# A minibinder against a TubC N-terminal docking domain-containing protein

The surface covered by the binder was a stretch of largely hydrophobic β-sheet, bordered by loops and helices bearing charged side chains. It belonged to a TubC N-terminal docking domain-containing protein from Pseudomonadota.

Target sequence: MNAIEIIKELRGQNFTVKADGDYLELSPPEKITDELINRLKKHKPAIIAELKREERRNKVLAILADNPSTSRAIIADVDSDPDNVILTIAIRDQYSFEMTIPKAKYDAFILLELIEKGSLQ

Starting minibinder, 78 residues: PMSIKEEIVDIAEAILEAMPGEDVEITISAPDADFILSMVVPDISDERARREFRREYREMLEEAEELIREDRERRENQ

Backbone model:
């Protein structure tokens, strides 16, 4: 069972699932059993990664919703992965994708230049 | 007017050209969909590598569209 399926199962059981840094928050806390915790330990990193991907996707789509004359938006996540910057790009409210770029070659000024040229927002 | 898939490929190419090198990973996912598609991107500094990247990424976008379409149809038929 992969992380996406686990998140759907938990939400189907009326849990709220959130990532907080490197740990997983479930609510309501009174429904959490030691058995559930033990089952989730194997998948914790993958679940956190997927939840963070959801957050990034929601942020970039919110930028498009707040700027209706704009067809493209981008955010850069420099905090979630110690070795990489994660770029999230949304286009026309239909598509989003991520690019994982090693921090050693990431150049924020180049990205800003692409935005200023009208290639991105 | 460029198709949305061609626009996506053009944006990714522009970013890769501005920050060249290997070990870039591109991931496609969608809200409420049961898939994650990923590819590791080679150095696109020469024209042949650039054409191969554009072909491979376009194919991945087409696969993602099919998976989204199939998931949407499954939900509508329930």
């Amino acid at each position: 069972m992969n992380a996406i399926e686990i998140i759907k199962e938990l939400r189907g059981q009326n849990f709220t699932v959130k990532a907080d840094g490197d740990y997983l928050e479930l609510s309501p806390p009174e429904k959490i059993t030691d058995e559930l915790i033990n089952r989730l330990k194997k998948h914790k990193p993958a679940i956190i990664a997927e939840l963070k991907r959801e957050e990034r996707r929601n942020k970039v789509l919110a930028i498009l919703a707040d700027n209706p004359s704009t067809s493209r938006a981008i955010i850069a996540d420099v905090d979630s992965d110690p070795d990489n910057v994660i770029l999230t790009i949304a286009i026309r409210d239909q598509y989003s994708f991520e690019m994982t770029i090693p921090k050693a070659k990431y150049d924020a000024f180049i990205l800003l230049e692409l935005i200023e040229k009208g290639s991105l927002q | 007017p460029m198709s949305i898939k061609e626009e996506i490929v053009d944006i990714a190419e522009a970013i890769l050209e501005a920050m060249p090198g290997e070990d870039v990973e591109i991931t496609i996912s969608a809200p409420d969909a049961d898939f994650i598609l990923s590819m590791v991107v080679p150095d696109i500094s020469d024209e042949r590598a650039r054409r191969e990247f554009r072909r491979e990424y376009r194919e991945m976008l087409e696969e993602a569209e099919e998976l989204i379409r199939e998931d949407r149809e499954r939900r509508e038929n329930q």

The binder's first helix lay across target Ile91, Phe97 and Met99, while its first strand formed backbone hydrogen bonds with target Glu98 and Thr100. All structures and effects on binding were computed rather than measured.

## 1. E25R

Binder Glu25, in the first strand, shared a backbone hydrogen bond with target Thr100. Where E25R was made, predicted affinity climbed, and the mutation was kept. Arg25 made the same bond, while binder Met19 lost contact with target Ile101. These contacts did not explain the gain.

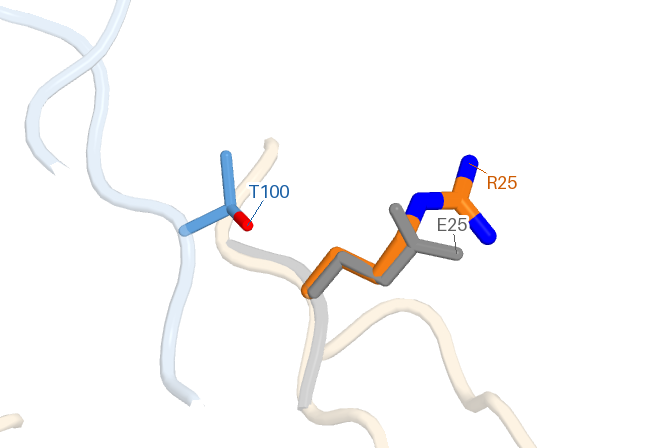
E25R beside target Thr100, with the old side chain gray, the new one orange and the target blue. In every panel, a dashed line is a polar contact in that particular model; a bond that most other predictions lack is treated as absent in the text.

## 2. I8K

Binder Ile8, in the first helix, rested against target Ile91, Tyr95 and Phe97. I8K worsened predicted binding sharply and was discarded. No reliable pose emerged. In this setting, lysine may have been a poor substitute for a branched hydrocarbon among nonpolar neighbors.

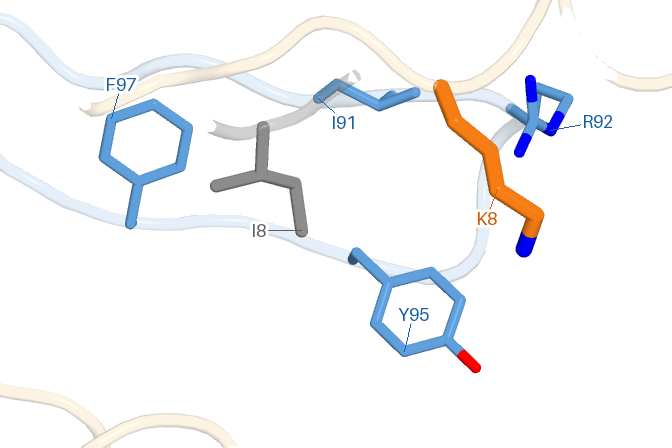
I8K laid onto the earlier design's pose, with target Ile91, Arg92, Tyr95 and Phe97.

## 3. A18F+V24F+D34Y

The binder's helical Ala18 touched target Leu114, and its strand residue Val24 met target Ile101. Its loop residue Asp34 formed a salt bridge with target Lys8, close to the like charge of Glu5. Carrying A18F+V24F+D34Y, the candidate was predicted to bind far more weakly than the best design so far. It could not be placed with confidence. Three new rings may have crowded the interface, though none could be blamed individually.

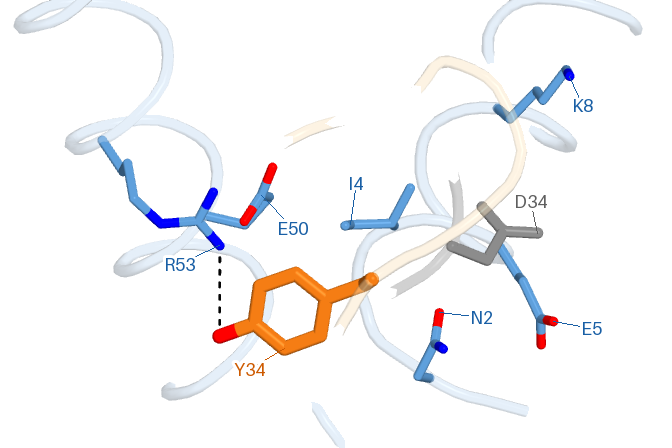
D34Y with target Asn2, Ile4, Glu5, Lys8, Glu50 and Arg53.

## 4. E7D+M19W+D34M

Binder Glu7, in the first helix, formed salt bridges with target Arg72 and Arg92. In the binder's loops, Met19 touched target Tyr106 and Asp34 paired with target Lys8. Under E7D+M19W+D34M, modelled binding was far worse.

Trp19 reached widely, to target residues including Ile101, Tyr106, Ile110 and Leu111, and Met34 lay against target Ile4, Glu5 and Lys8. The shorter Asp7, however, only grazed target Arg72. Lost salt bridges may have outweighed the added packing.

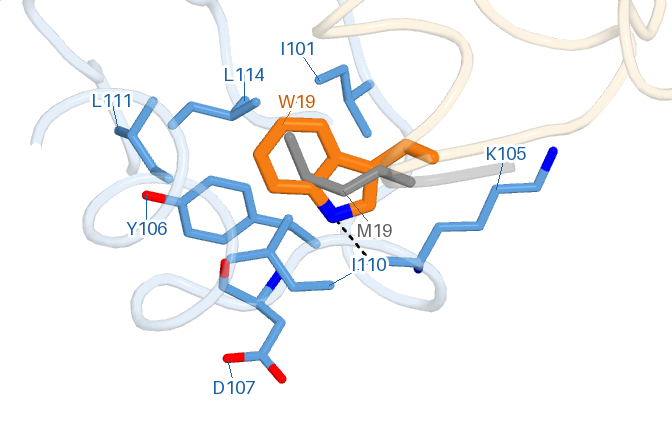
M19W with target Ile101, Lys105, Tyr106, Asp107, Ile110, Leu111 and Leu114.

## 5. I8V+L16F+D34N

In the first helix, binder Ile8 covered target Ile91, Tyr95 and Phe97, and binder Leu16 met target Met99. Binder Asp34 bridged to target Lys8. With I8V+L16F+D34N, the binder was expected to hold the target far less firmly. Its position was uncertain, leaving altered helix packing and the lost charge as possible causes.

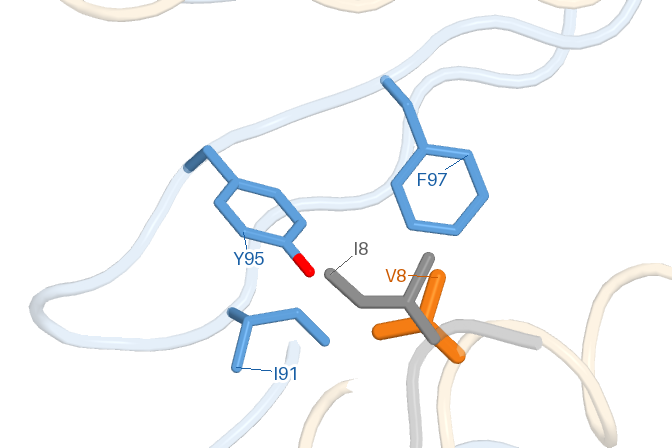
I8V with target Ile91, Tyr95 and Phe97.

## 6. E7Q+A18W+A30W

Binder Glu7 paired with target Arg72 and Arg92, Ala18 met target Leu114, and the loop residue Ala30 brushed target Arg57. The modelled interface after E7Q+A18W+A30W was far less stable. No convincing arrangement was found. Glutamine cannot form salt bridges, and the tryptophans may have lacked room.

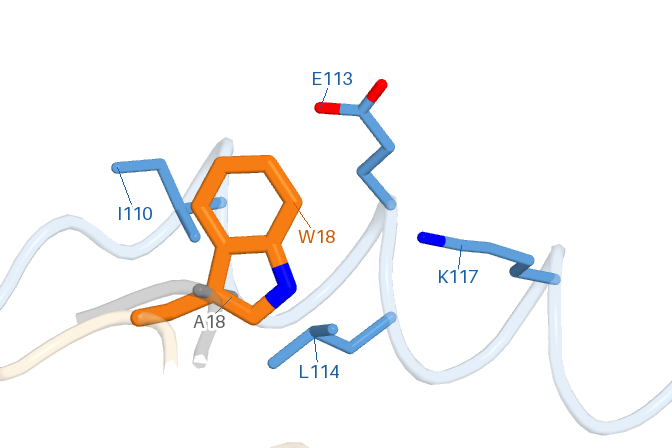
A18W with target Ile110, Glu113, Leu114 and Lys117.

## 7. I4D+A14V+D23I

Early in the first helix, binder Ile4 leaned on target Ile91, Arg92 and Tyr95. Binder Ala14 skimmed target Leu114, and the loop residue Asp23 skimmed target Thr100, Pro102 and Lys105. Where I4D+A14V+D23I was made, predicted affinity fell steeply. The complex had no dependable geometry. Placing a carboxylate at a packed position was one plausible cost.

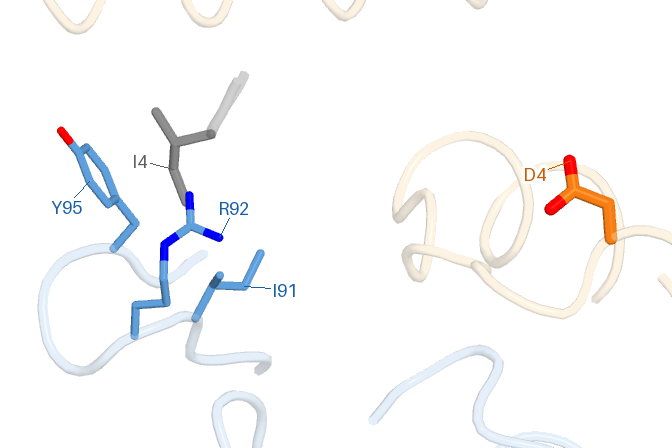
I4D laid onto the earlier design's pose, with target Ile91, Arg92 and Tyr95.

## 8. M19I

Binder Met19, just beyond the first helix, touched target Tyr106. M19I alone greatly worsened computed binding. Ile19 met target Ile101 and Ile110 instead of Tyr106, and binder Ala12 lost target Met99, although contacts formed elsewhere. The shorter, β-branched side chain may have fitted this site poorly and shifted the helix.

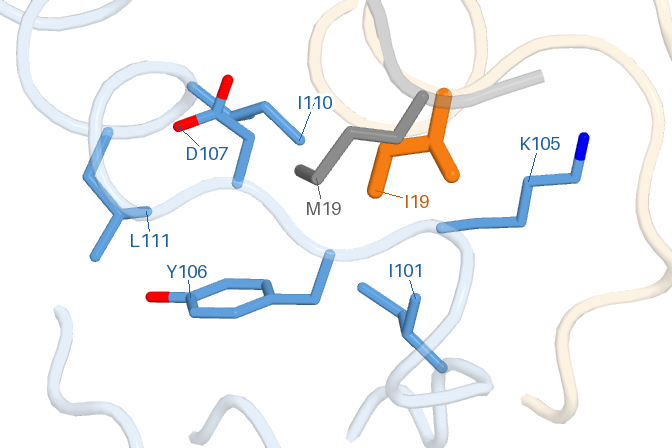
M19I with target Ile101, Lys105, Tyr106, Asp107, Ile110 and Leu111.

## 9. I4W+E7D+E22I

Binder Ile4 contacted target Ile91, Arg92 and Tyr95, Glu7 bridged target Arg72 and Arg92, and the loop backbone at Glu22 hydrogen-bonded to target Lys105. Carrying I4W+E7D+E22I, the candidate was a far weaker predicted binder than the best design so far.

Trp4 lay against target Gln94 and Tyr95, hydrogen-bonding to the former. Asp7 bridged only target Arg72, and Ile22 touched target Lys105 without the hydrogen bond. Binder Ile11 moved from target Ile91 to Ile89, suggesting a less favorable seating of the helix.

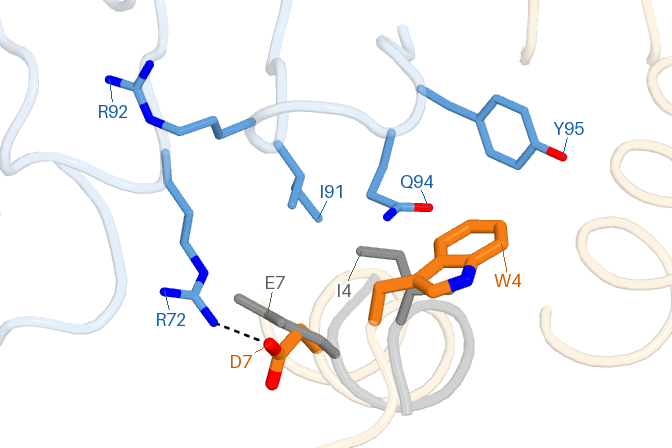
I4W+E7D with target Arg72, Ile91, Arg92, Gln94 and Tyr95.

## 10. I11S+G21E+E22Y

Binder Ile11, midway along the first helix, contacted target Arg72, Ile91 and Leu120. In the following loop, Gly21 grazed target Lys105 and the backbone of Glu22 hydrogen-bonded to it. Under I11S+G21E+E22Y, predicted binding was much worse, with no trustworthy pose. Serine may have left nonpolar surface uncovered, or replacing glycine may have strained the loop.

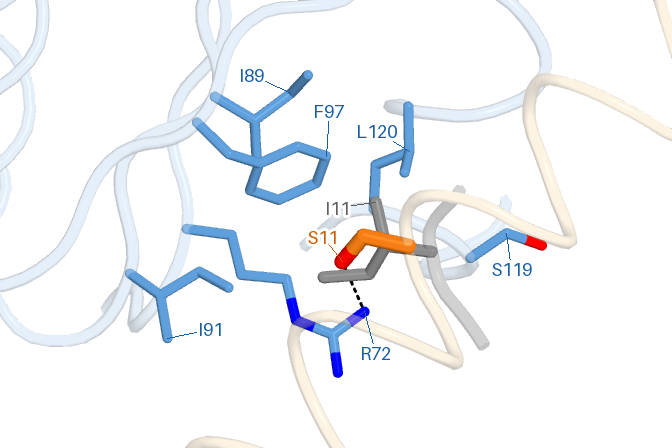
I11S with target Arg72, Ile89, Ile91, Phe97, Ser119 and Leu120.

## 11. I11V

The best design so far still carried only E25R, with its Ile11 against target Arg72, Ile91 and Leu120. With I11V, the binder was predicted to hold the target more firmly, and the mutation was retained. Val11 kept target Arg72 and Ile91 but released Leu120, while the backbone of binder Asp32 gained a hydrogen bond to target Lys8. A smaller, still nonpolar side chain perhaps let the binder settle better.

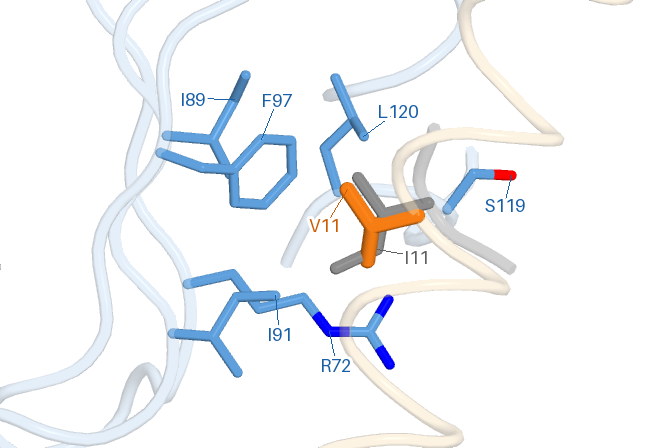
I11V with target Arg72, Ile89, Ile91, Phe97, Ser119 and Leu120.

## 12. Y57G

Binder Tyr57, in the second helix, made glancing contact with target Phe97. The computed interface after Y57G was less stable, and the mutation was dropped. Gly57 had no persistent target contact, and binder Asp32 lost its bond to target Lys8. Glycine may have loosened the helix and the packing around it.

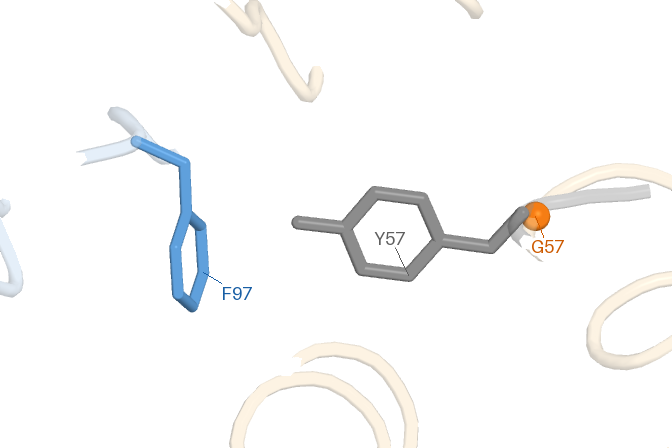
Y57G with target Phe97.

## 13. A30H

Binder Ala30, in the loop after the first strand, scarcely reached target Arg57. Where A30H was made, predicted affinity was roughly preserved, and the candidate was not adopted. His30 found no lasting partner, which may explain the indifference, although binder Asp34 gained contacts with target Asn2 and Glu5.

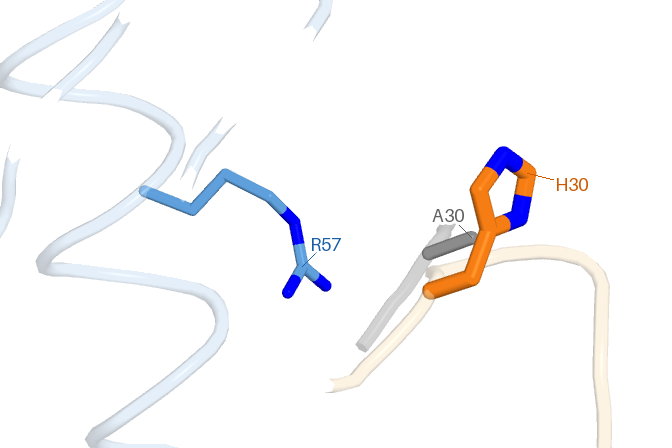
A30H with target Arg57.

## 14. I8K+M19F+D34P

Binder Ile8 sat against target Ile91, Tyr95 and Phe97. Binder Met19 now touched target Tyr106 and Asp107, while binder Asp34 only brushed target Ile4 and Lys8. I8K+M19F+D34P improved predicted binding, and all three mutations were carried forward.

Phe19 nestled among target Ile101, Lys105, Tyr106, Asp107, Ile110 and Leu111, its backbone hydrogen-bonding to Lys105. Binder Lys8 lay along target Ile91, Gln94 and Phe97, and Pro34 met target Glu5. Binder Glu7 lost its bridge to target Arg92. Since I8K alone had been very damaging, its effect evidently depended on context. The phenyl ring's packing may have compensated, but the proline or the earlier I11V could also have contributed.

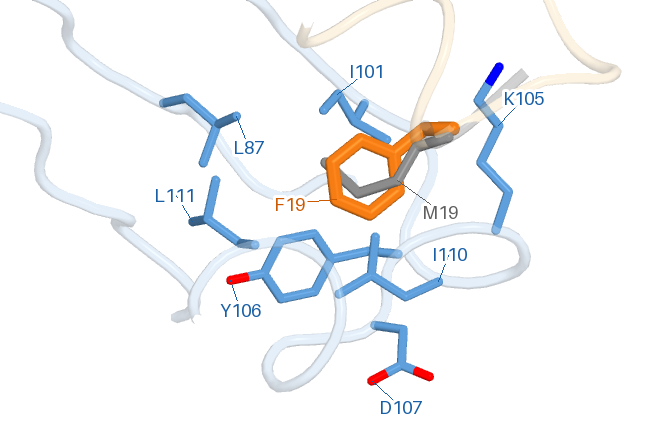
M19F with target Leu87, Ile101, Lys105, Tyr106, Asp107, Ile110 and Leu111.

## 15. I36W

Binder Ile36, in a loop, rested on target Ile4. Carrying I36W, the candidate was predicted to be a weaker binder than the best design so far and was set aside. Trp36 found no additional partner. Salt bridges formed from binder Glu7 and Lys8 to target Arg92 and Asp93, but Phe19 lost its hydrogen bond to target Lys105. The bulkier ring may have displaced the binder, though these mixed changes gave no clear explanation.

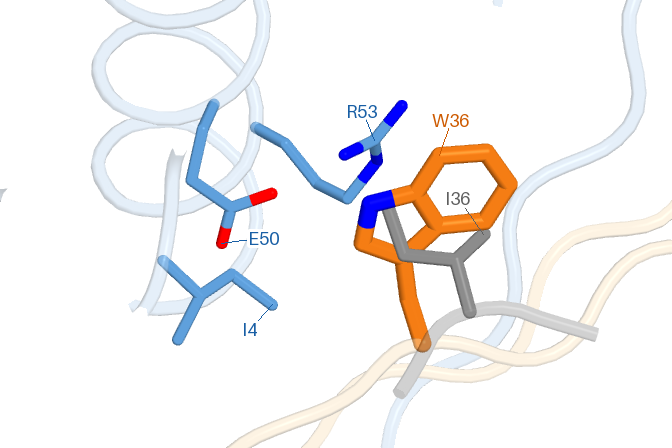
I36W with target Ile4, Glu50 and Arg53.

## 16. G21A+A30H+Y57F

Binder Gly21, Ala30 and part of the second helix lay around the central contacts: Gly21 grazed target Lys105, Ala30 now touched target Tyr95, and Tyr57 brushed target Phe97. Under G21A+A30H+Y57F, predicted binding was better, and the mutations were kept.

Ala21 met target Pro102, His30 lay against target Gln94 and Tyr95, and Phe57 engaged target Phe97. Binder Glu7 regained its bridge to target Arg92, and binder Lys8 paired with target Asp93, while a few first-helix contacts lapsed. Closer packing plausibly helped, but no single mutation could be credited.

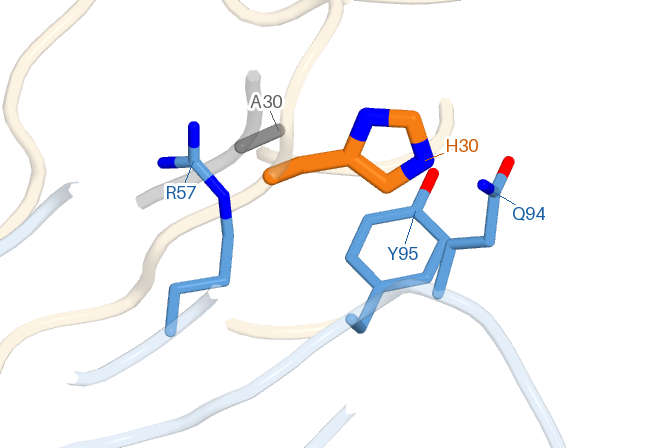
A30H with target Arg57, Gln94 and Tyr95.

## The resulting design and the target's preferences

Candidate 16 was the best overall, with far better predicted binding than the starting design. It carried I8K+I11V+M19F+G21A+E25R+A30H+D34P+Y57F.

Final sequence: PMSIKEEKVDVAEAILEAFPAEDVRITISHPDAPFILSMVVPDISDERARREFRREFREMLEEAEELIREDRERRENQ

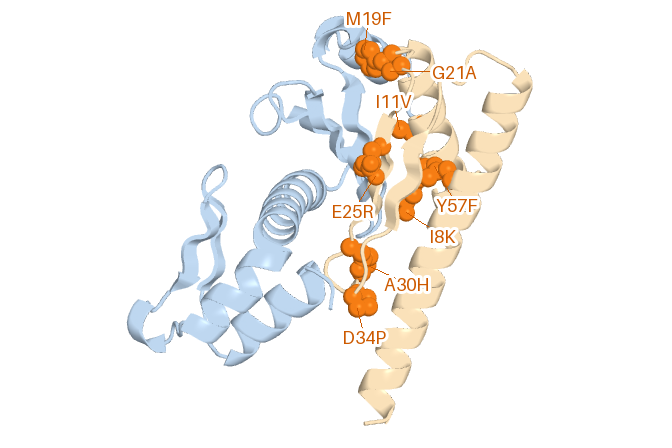
The final complex, with the target pale blue, the binder pale orange and side chains that differ from the start as orange spheres.

The predictions favored a nonpolar helix face, with binder Val11, Ala12, Ile15 and Leu16 covering target Ile89, Ile91, Phe97 and Met99. Beside it, binder residues 25, 27 and 29 paired through their backbones with target Thr100, Glu98 and Ser96. Single mutations supported valine over isoleucine at binder position 11 and arginine over glutamate at 25.

Other preferences rested on combined mutations. These included phenylalanine at binder position 19, among target Ile101, Tyr106, Ile110 and Leu111, and at 57, against target Phe97, along with Ala21, His30 and Pro34 in the binder's loops. Glutamate at 7 had the reach for both target Arg72 and Arg92, and every candidate replacing it fared poorly. Lysine at 8 was accommodated only alongside other changes.

The predictions argued against isoleucine at binder position 19, glycine at 57 and tryptophan at 36. Less certainly, they disfavored large rings at 18, serine at 11, and aspartate or tryptophan at 4. Added contact was not enough in itself, and the favored side chains appeared to be those sized to the space available.